Side-chain replacements in an antibody against a DUF6883 protein

The target is a bacterial DUF6883 domain-containing protein, and the sequence used here may cover just one domain. Its binding site spans strands, helices and loops, with a mix of hydrophobic and charged side chains.

Target sequence: MKLPKDAVISQDKLLRYLLLPREENDKARFLALAGYTLANWEVLEYDLRQLIAKREVSGVEASPFGTKYEVRGSLTGPNGKVLHVVTVWIKLEATGETRFVTLFPDREVAR

Starting antibody Fv: VH: QVQLVQSGAEVKKPGSSVKVSCKASGGSLEYQAIHWVRQAPGQGLEWIGRIVLVNGTTNYNQKFKGRATITADKSTSTAYMELSSLRSEDTAVYYCARYDEDYLMQLGYWGQGTLVTVSS VL: QIQLTQSPSSLSASVGDRVTITCSASSSVTYVYWYQQKPGKAPKAWIYYTSYLQSGVPSRFSGSGSGTDYTLTISSLQPEDFATYYCQQSSATPETFGGGTKVEIK

Folding the sequences together gives this model.
């Protein structure tokens, strides 16, 4: 099973949550290892869309708002470094819309 | 910024009822749930239940089913928890809480708490 | 209902000590969440998805575990870490919390 290619990736999620350079923003620090920054935020959006286009859902979990999905895969960033990630998405029952929730390092990938 | 503001402290007699309010402001309330959690003096956290705001669906801890009623008024962004047939062991701080904005399903925002004292 | 049993219920430690708090579930859960609560205040979200720190949480905190056994670790205890820590699961209804672990600084 694959998520729809037109899933919503909020610009606020990219700019204010994932890539905002703040003192204790571990996600921005992690993504920066592969060269993702505020300045090139569109690359991250594109790469997340490519990830769900290529990879099947790896996990499913119910929630009060709809179904949550995990998609595991790799992001090859602007500087060529590869990050192994778990991405989390939600299909909202009320609207049927699928939205990006978060990502974090995939700690189960062999080194 | 997200705020949850609760009604003030209450002193009640055994056998009566209490209704605590929780007014939410700031942030998006779409696709949210308001949870109620209580804490007796010196004790841990106890989940009472929740109401899903978009459709009014409620879920209760079975310990409180039959005594707790959770409702919401979307027009005022206010949730309510009513607990009936009060006993001394219901003396606690009652918190409302909601999930974070990122759908992590963690209770990221909490009200200030409402002390309910049940004494004869 | 999934019960979460925290251990120990309280502890005293010196500044700089490594502290480990355990959370055992009565049946398997996918993730555990952790909260910090200081006296007179509401709980604060602290660790999500078992091991990821909320924004603003110092890197001396870590979480781990899977299945039924989960831990929160403070690598070098600081005076501001005096608090009670709760684990929680939110996958099954009712949602449940552990009994809490009170951390006191000597």
């Amino acid at each position: 099973m694959k998520l729809p290619k037109d899933a919503v990736i909020s610009q606020d999620k990219l700019l204010r949550y994932l890539l905002l350079p703040r003192e204790e923003n571990d996600k921005a620090r992690f993504l920066a290892l592969a060269g993702y920054t505020l300045a090139n935020w569109e690359v991250l959006e594109y790469d997340l869309r490519q990830l769900i286009a290529k990879r099947e859902v790896s996990g499913v979990e119910a929630s009060p708002f709809g179904t949550k999905y995990e998609v595991r895969g790799s992001l090859t960033g602007p500087n060529g470094k590869v990050l192994h990630v778990v991405t989390v998405w939600i299909k909202l029952e009320a609207t049927g819309e699928t939205r990006f929730v978060t990502l974090f390092p995939d700690r189960e990938v062999a080194r | 910024q997200v705020q949850l503001v609760q009604s003030g402290a209450e002193v009640k007699k055994p056998g009566s009822s209490v209704k605590v309010s929780c007014k939410a402001s700031g942030g998006s309330l779409e696709y949210q749930a308001i949870h109620w959690v209580r804490q007796a003096p010196g004790q841990g956290l106890e989940w009472i239940g929740r109401i899903v705001l978009v459709n009014g669906t409620t879920n209760y801890n079975q310990k409180f089913k039959g005594r707790a009623t959770i409702t919401a008024d979307k027009s005022t962004s206010t949730a309510y928890m009513e607990l009936s047939s009060l006993r001394s062991e219901d003396t606690a701080v009652y918190y409302c809480a909601r999930y974070d904005e990122d759908y992590l399903m963690q209770l990221g925002y909490w009200g200030q708490g409402t002390l309910v004292t049940v004494s004869s | 209902q999934i019960q979460l049993t925290q251990s120990p219920s309280s502890l005293s430690a010196s500044v700089g000590d490594r502290v480990t708090i355990t959370c055992s579930a009565s049946s398997s859960v996918t993730y555990v969440y952790w909260y910090q609560q200081k006296p007179g205040k509401a709980p604060k979200a602290w660790i999500y998805y078992t091991s990821y720190l909320q924004s603003g949480v110092p890197s001396r905190f870590s979480g781990s575990g899977s299945g039924t056994d989960y831990t929160l670790t403070i690598s070098s205890l600081q005076p501001e870490d005096f608090a009670t820590y709760y684990c929680q699961q939110s996958s099954a209804t009712p949602e449940t919390f552990g009994g809490g672990t009170k951390v006191e600084i000597k």

Numbering is sequential along each chain. Antibody residues are marked heavy-chain or light-chain, and unmarked ones belong to the target. All structures and binding effects here are computed, not measured in a lab. Each variant is compared with the parent, the best design so far, and its replacement is carried forward only where stated.

Q: Light-chain V29, in CDR-L1, has no steady contact with the target. Does V29I push affinity up or down?

A: Neither direction, the prediction suggests. Isoleucine makes no lasting contact either, so its extra carbon probably has nothing to contribute.

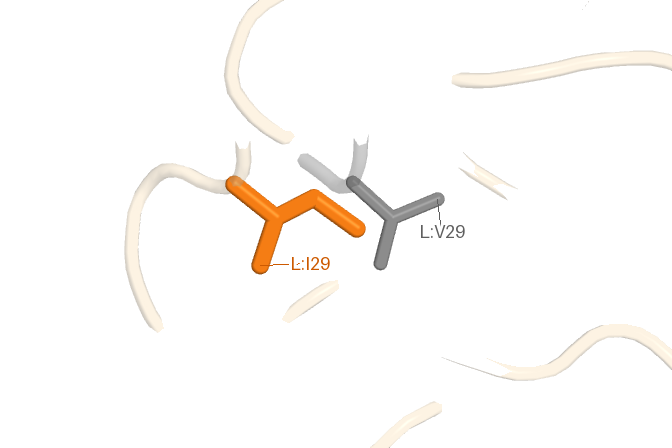
Light-chain V29I, with the old side chain gray and the new one orange; target residues, blue in other close-ups, are too distant to draw. Dashes in these pictures mark polar contacts in a single prediction; a bond that most other predictions lack is treated as absent in the text.

Q: Heavy-chain R50, in CDR-H2, rests against P64 in a target loop. Does R50F strengthen, weaken or preserve binding?

A: It weakens binding greatly, by this estimate. The variant cannot be placed reliably on the target. A rigid ring may be a poor substitute for arginine's long, flexible, charged side chain.

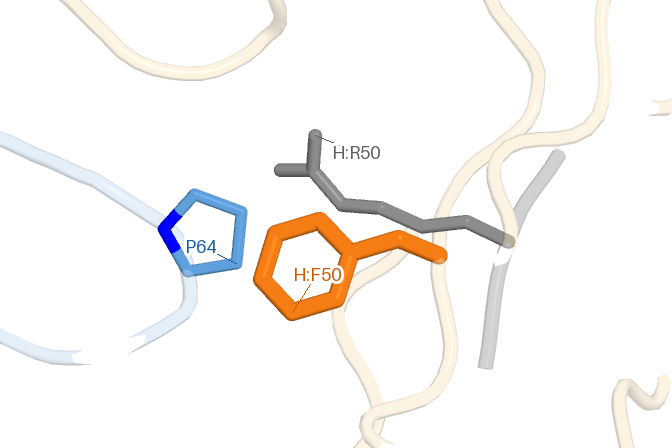
Heavy-chain R50F beside target P64.

Q: How does heavy-chain R50N, which puts a small polar residue at that same P64 contact, alter recognition?

A: Predicted recognition worsens sharply, again without a trustworthy bound structure. Polarity alone seems insufficient, so arginine's reach or charge may be what matters.

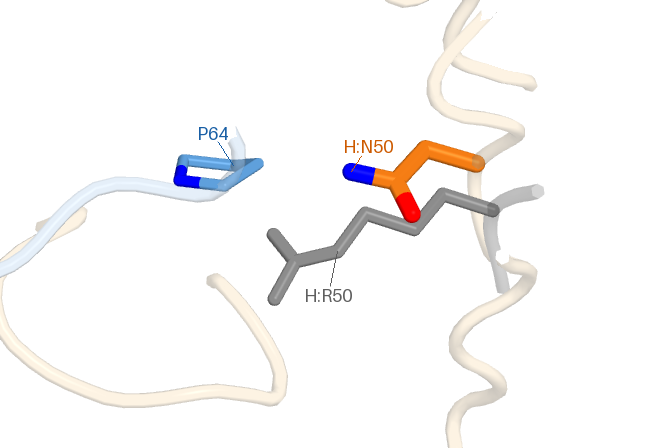
Heavy-chain R50N beside target P64.

Q: Heavy-chain V52, also in CDR-H2, lies against F65. Is V52I likely to make the antibody stickier?

A: No, binding is predicted to stay about the same. Isoleucine keeps F65 and also reaches P64. There is apparently room for another carbon, but little reward.

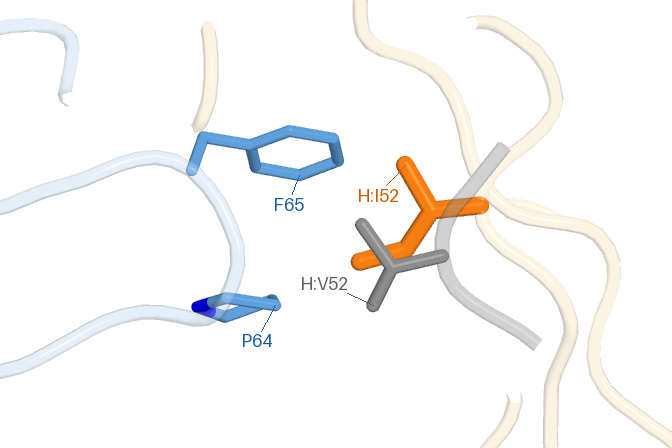
Heavy-chain V52I with target P64 and F65.

Q: Heavy-chain Y103, in CDR-H3, touches V101 and makes a backbone hydrogen bond with K68. Any binding penalty from Y103N?

A: Yes, a large predicted penalty, and no dependable binding arrangement emerges. Asparagine probably cannot cover the hydrophobic surface that the tyrosine ring does.

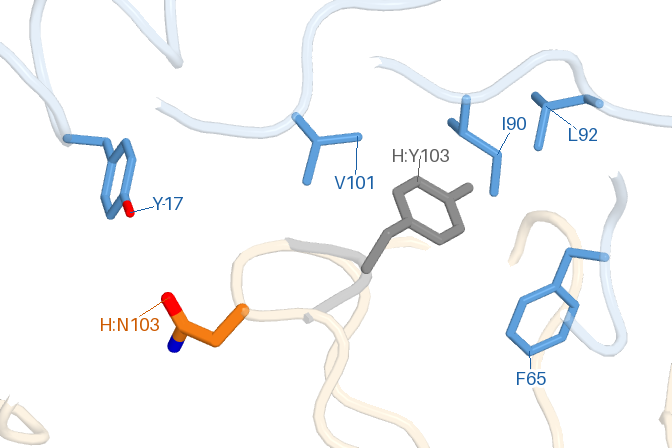
Heavy-chain Y103N laid onto the parent's pose, with target Y17, F65, I90, L92 and V101.

Q: Back at heavy-chain V52 and its contact with F65, would you say V52W pushes affinity up or down?

A: Far down, in the prediction, and the antibody's placement becomes uncertain. Since isoleucine is tolerated, tryptophan is probably too bulky.

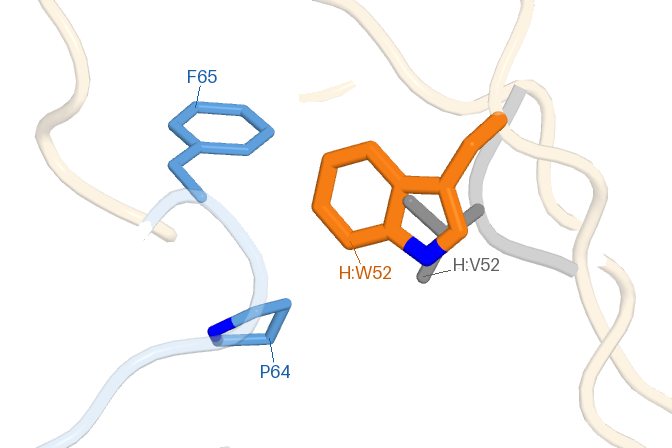
Heavy-chain V52W with target P64 and F65.

Q: Heavy-chain A33, in CDR-H1, only grazes F65. What is your best estimate for A33F: stronger, weaker or preserved binding?

A: Much weaker, by this estimate. There is no reliable complex to inspect, but a phenyl ring may not fit where alanine's methyl group sits.

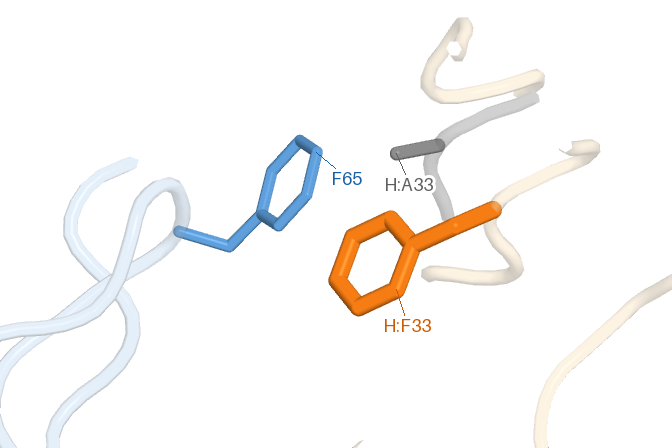
Heavy-chain A33F beside target F65.

Q: Heavy-chain D102, in CDR-H3, leans on Y17 in a target helix. How does D102W alter recognition?

A: Modelled recognition is essentially unchanged. Tryptophan touches both K13 and Y17, and the added packing may only offset the loss of a negative charge near the lysine.

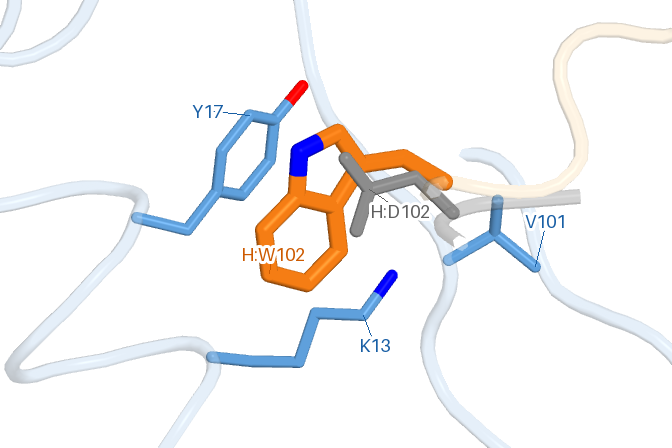
Heavy-chain D102W with target K13, Y17 and V101.

Q: Is heavy-chain D102F, with a smaller aromatic group at that Y17 contact, likely to make the antibody stickier?

A: No, expected binding is about level. Phenylalanine also meets K13 and Y17, while heavy-chain Y103 loses its backbone hydrogen bond with K68. The position seems to accept quite different side chains.

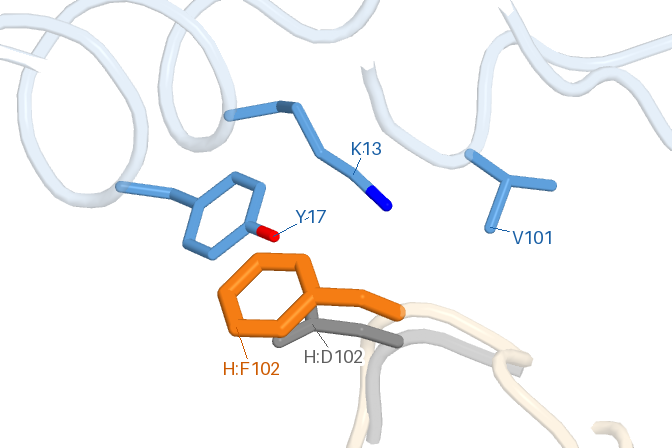
Heavy-chain D102F with target K13, Y17 and V101.

Q: Heavy-chain Y31, in CDR-H1, sits against L92 on a target strand. Any binding penalty from Y31L?

A: None; it's a large predicted bonus, and this variant becomes the parent. Leucine settles against F65 and I90. Elsewhere, heavy-chain E30 gains a salt bridge with R99, and light-chain S55 gains a hydrogen bond to the backbone of E24. The smaller, branched side chain may fit this hydrophobic patch better, letting both chains seat more snugly.

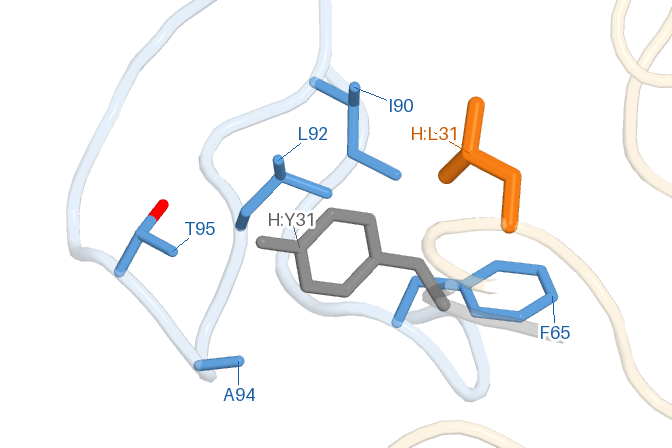
Heavy-chain Y31L with target F65, I90, L92, A94 and T95.

Q: Light-chain Y52, in CDR-L2, contacts F104, P105 and R107 and hydrogen-bonds to the backbone of P105. Which way does Y52R push affinity?

A: Down, according to the prediction. Arginine keeps only the packing against F104 and brings its positive charge close to R107. Light-chain S51 also loses its backbone hydrogen bond with R107. Repulsion and lost contacts probably outweigh a new hydrogen bond from heavy-chain D102 to Y17.

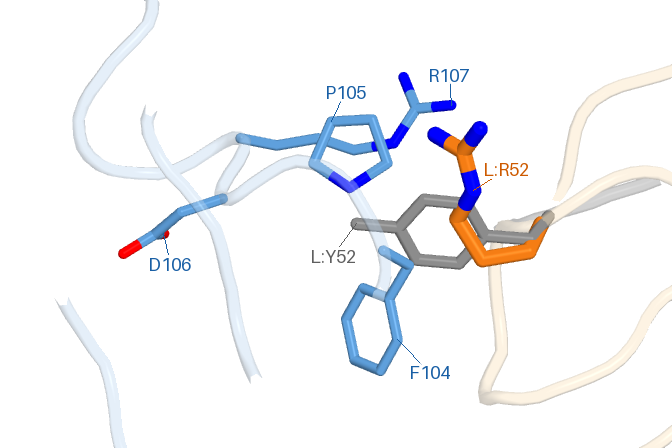
Light-chain Y52R with target F104, P105, D106 and R107.

Q: Light-chain T30, in CDR-L1, rests against E61 on a target strand. Does T30N strengthen, weaken or preserve binding?

A: It strengthens binding, by this estimate, and the variant becomes the parent. Asparagine hydrogen-bonds to E61, its amide perhaps reaching the carboxylate more easily than threonine's hydroxyl can.

Other contacts shift too. Heavy-chain E101 gains a salt bridge with K13, heavy-chain Y103 a hydrogen bond to D26, and heavy-chain L104 contact with V88. Heavy-chain M105 leaves P64 and K68, and light-chain Y31 loses its hydrogen bond to E70. The benefit may reflect this whole rearrangement.

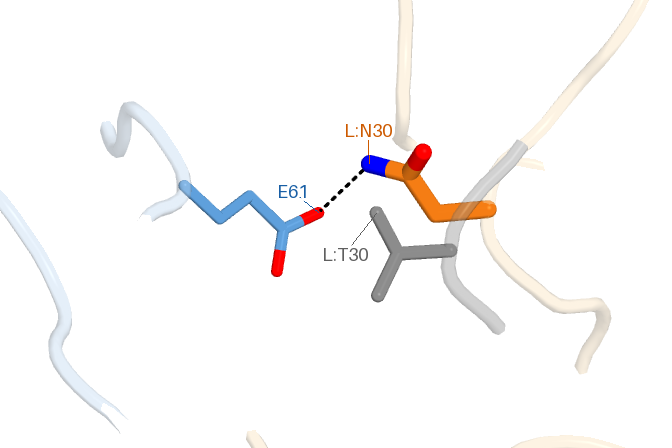
Light-chain T30N beside target E61.

Q: Heavy-chain L31 now lies against F65 and I90. How does L31P alter recognition?

A: Predicted recognition worsens greatly. Proline keeps F65 but loses I90, and a hydrogen bond gained between light-chain Y48 and K27 does not compensate. Proline is probably too short for the patch and may also constrain the loop.

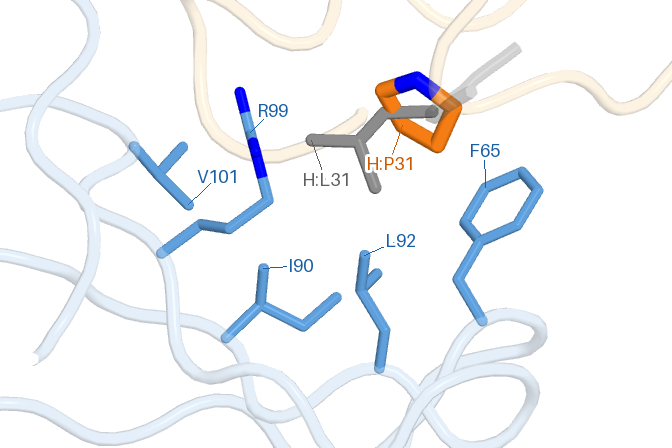
Heavy-chain L31P with target F65, I90, L92, R99 and V101.

Q: Light-chain Y49, in CDR-L2, hydrogen-bonds to E70 and touches F104. Is Y49W likely to make the antibody stickier?

A: No, it is predicted to be far less sticky. Tryptophan contacts V88 and F104 but gives up the bond to E70. Heavy-chain L31 also loses I90, heavy-chain Y103 loses K27, and light-chain N30 loses its bond to E61. The larger ring, which lacks tyrosine's hydroxyl, may nudge the interface out of alignment.

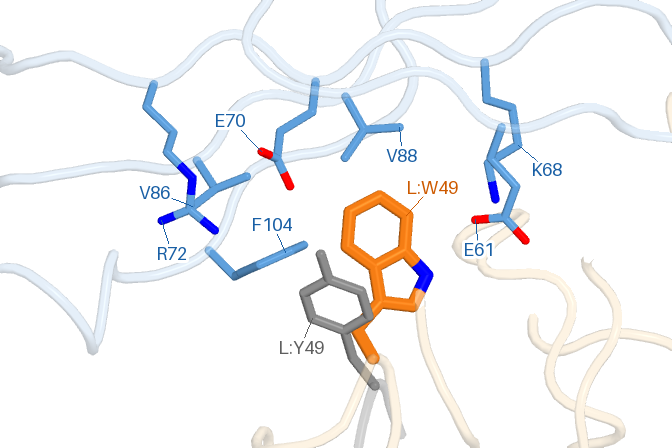
Light-chain Y49W with target residues including E61, E70, V88 and F104.

Q: Heavy-chain Q32, in CDR-H1, just brushes F65. Any binding penalty from Q32V?

A: Yes, a computed penalty. Valine is just as marginal a contact, so the effect looks indirect, perhaps from branching close to the loop's backbone. Heavy-chain L31 trades I90 for L92, heavy-chain E101 loses its salt bridge with K13, and heavy-chain D102 loses a backbone hydrogen bond with T102. In return, heavy-chain L104 meets T102 and light-chain Y31 regains its bond to E70, which apparently is not enough.

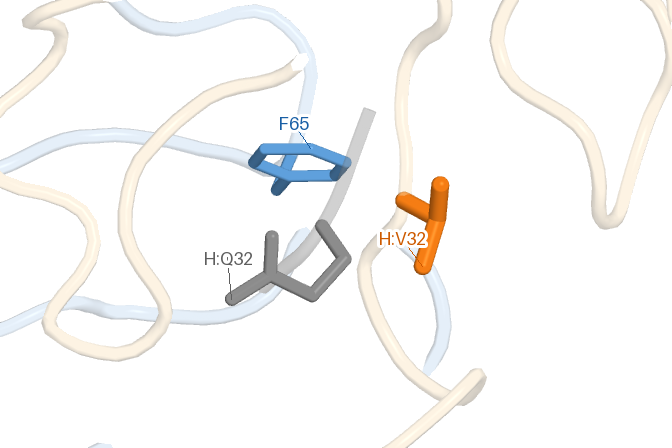
Heavy-chain Q32V beside target F65.

Q: At that same glancing contact with F65, does heavy-chain Q32D push affinity up or down?

A: Neither direction, it seems from the prediction. Aspartate hardly reaches F65 either, and may leave the loop much as glutamine does.

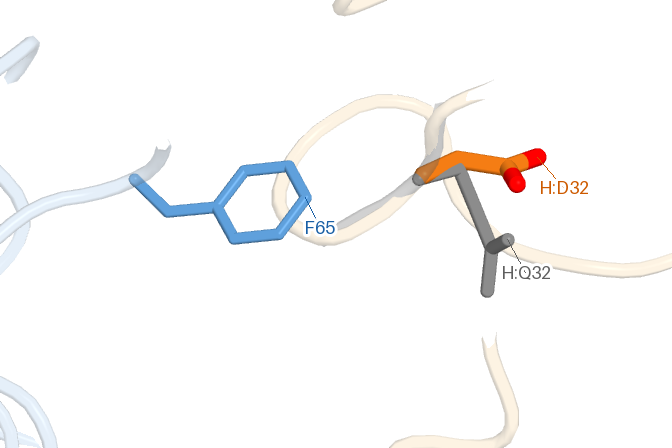
Heavy-chain Q32D beside target F65.

Q: Light-chain S91, in CDR-L3, makes only faint contact with E61. Would you expect S91D to strengthen, weaken or preserve binding?

A: It weakens binding severely, by this estimate. Aspartate puts a negative charge next to E61, and repulsion probably shifts the antibody. Heavy-chain L31 loses I90, heavy-chain E101 its salt bridge with K13, and heavy-chain Y103 its bond to D26. New packing of heavy-chain A33, V54 and Y99 against F65, A94 and P64, respectively, does not make up the difference.

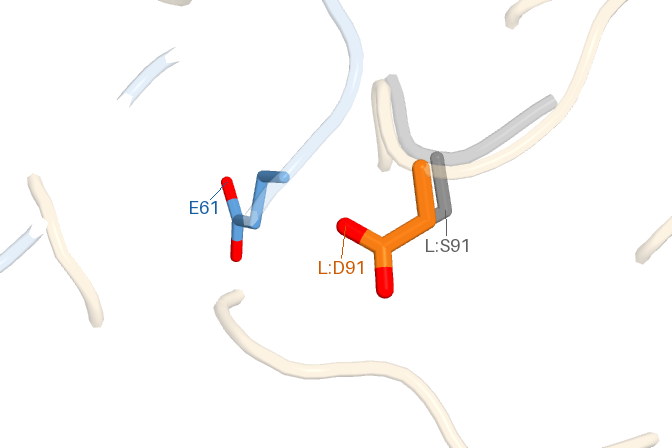
Light-chain S91D beside target E61.

The best design overall carries heavy-chain Y31L and light-chain T30N. Its predicted binding is far better than that of the starting antibody, though confidence in the modelled interface is only moderate.

Final antibody Fv: VH: QVQLVQSGAEVKKPGSSVKVSCKASGGSLELQAIHWVRQAPGQGLEWIGRIVLVNGTTNYNQKFKGRATITADKSTSTAYMELSSLRSEDTAVYYCARYDEDYLMQLGYWGQGTLVTVSS VL: QIQLTQSPSSLSASVGDRVTITCSASSSVNYVYWYQQKPGKAPKAWIYYTSYLQSGVPSRFSGSGSGTDYTLTISSLQPEDFATYYCQQSSATPETFGGGTKVEIK

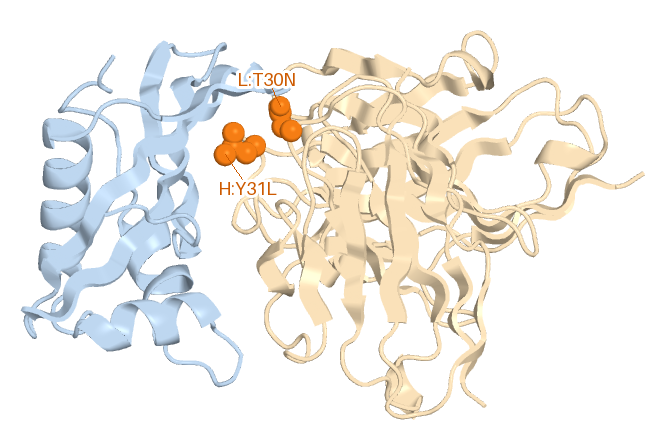
The final complex, with the target pale blue, the antibody pale orange and the side chains that differ from the start as orange spheres.

So what does this target want from a binder? Around P64, F65 and I90, the predictions favor carefully sized side chains: leucine at heavy-chain 31, alanine at heavy-chain 33, arginine at heavy-chain 50, and valine or isoleucine at heavy-chain 52. They also favor keeping three tyrosines that combine packing with hydrogen bonds: heavy-chain Y103 by D26 and K27, light-chain Y49 by E70 and F104, and light-chain Y52 by F104, P105 and R107. For E61, the preferred partner is a neutral hydrogen-bond donor, asparagine, at light-chain 30.

The predictions argue against like charges beside E61 or R107, large rings crowding the P64 and F65 loop, tryptophan at light-chain 49, proline at heavy-chain 31 and valine at heavy-chain 32. Light-chain 29 and heavy-chain 102 tolerate the larger side chains tried, but the extra bulk brings no predicted gain.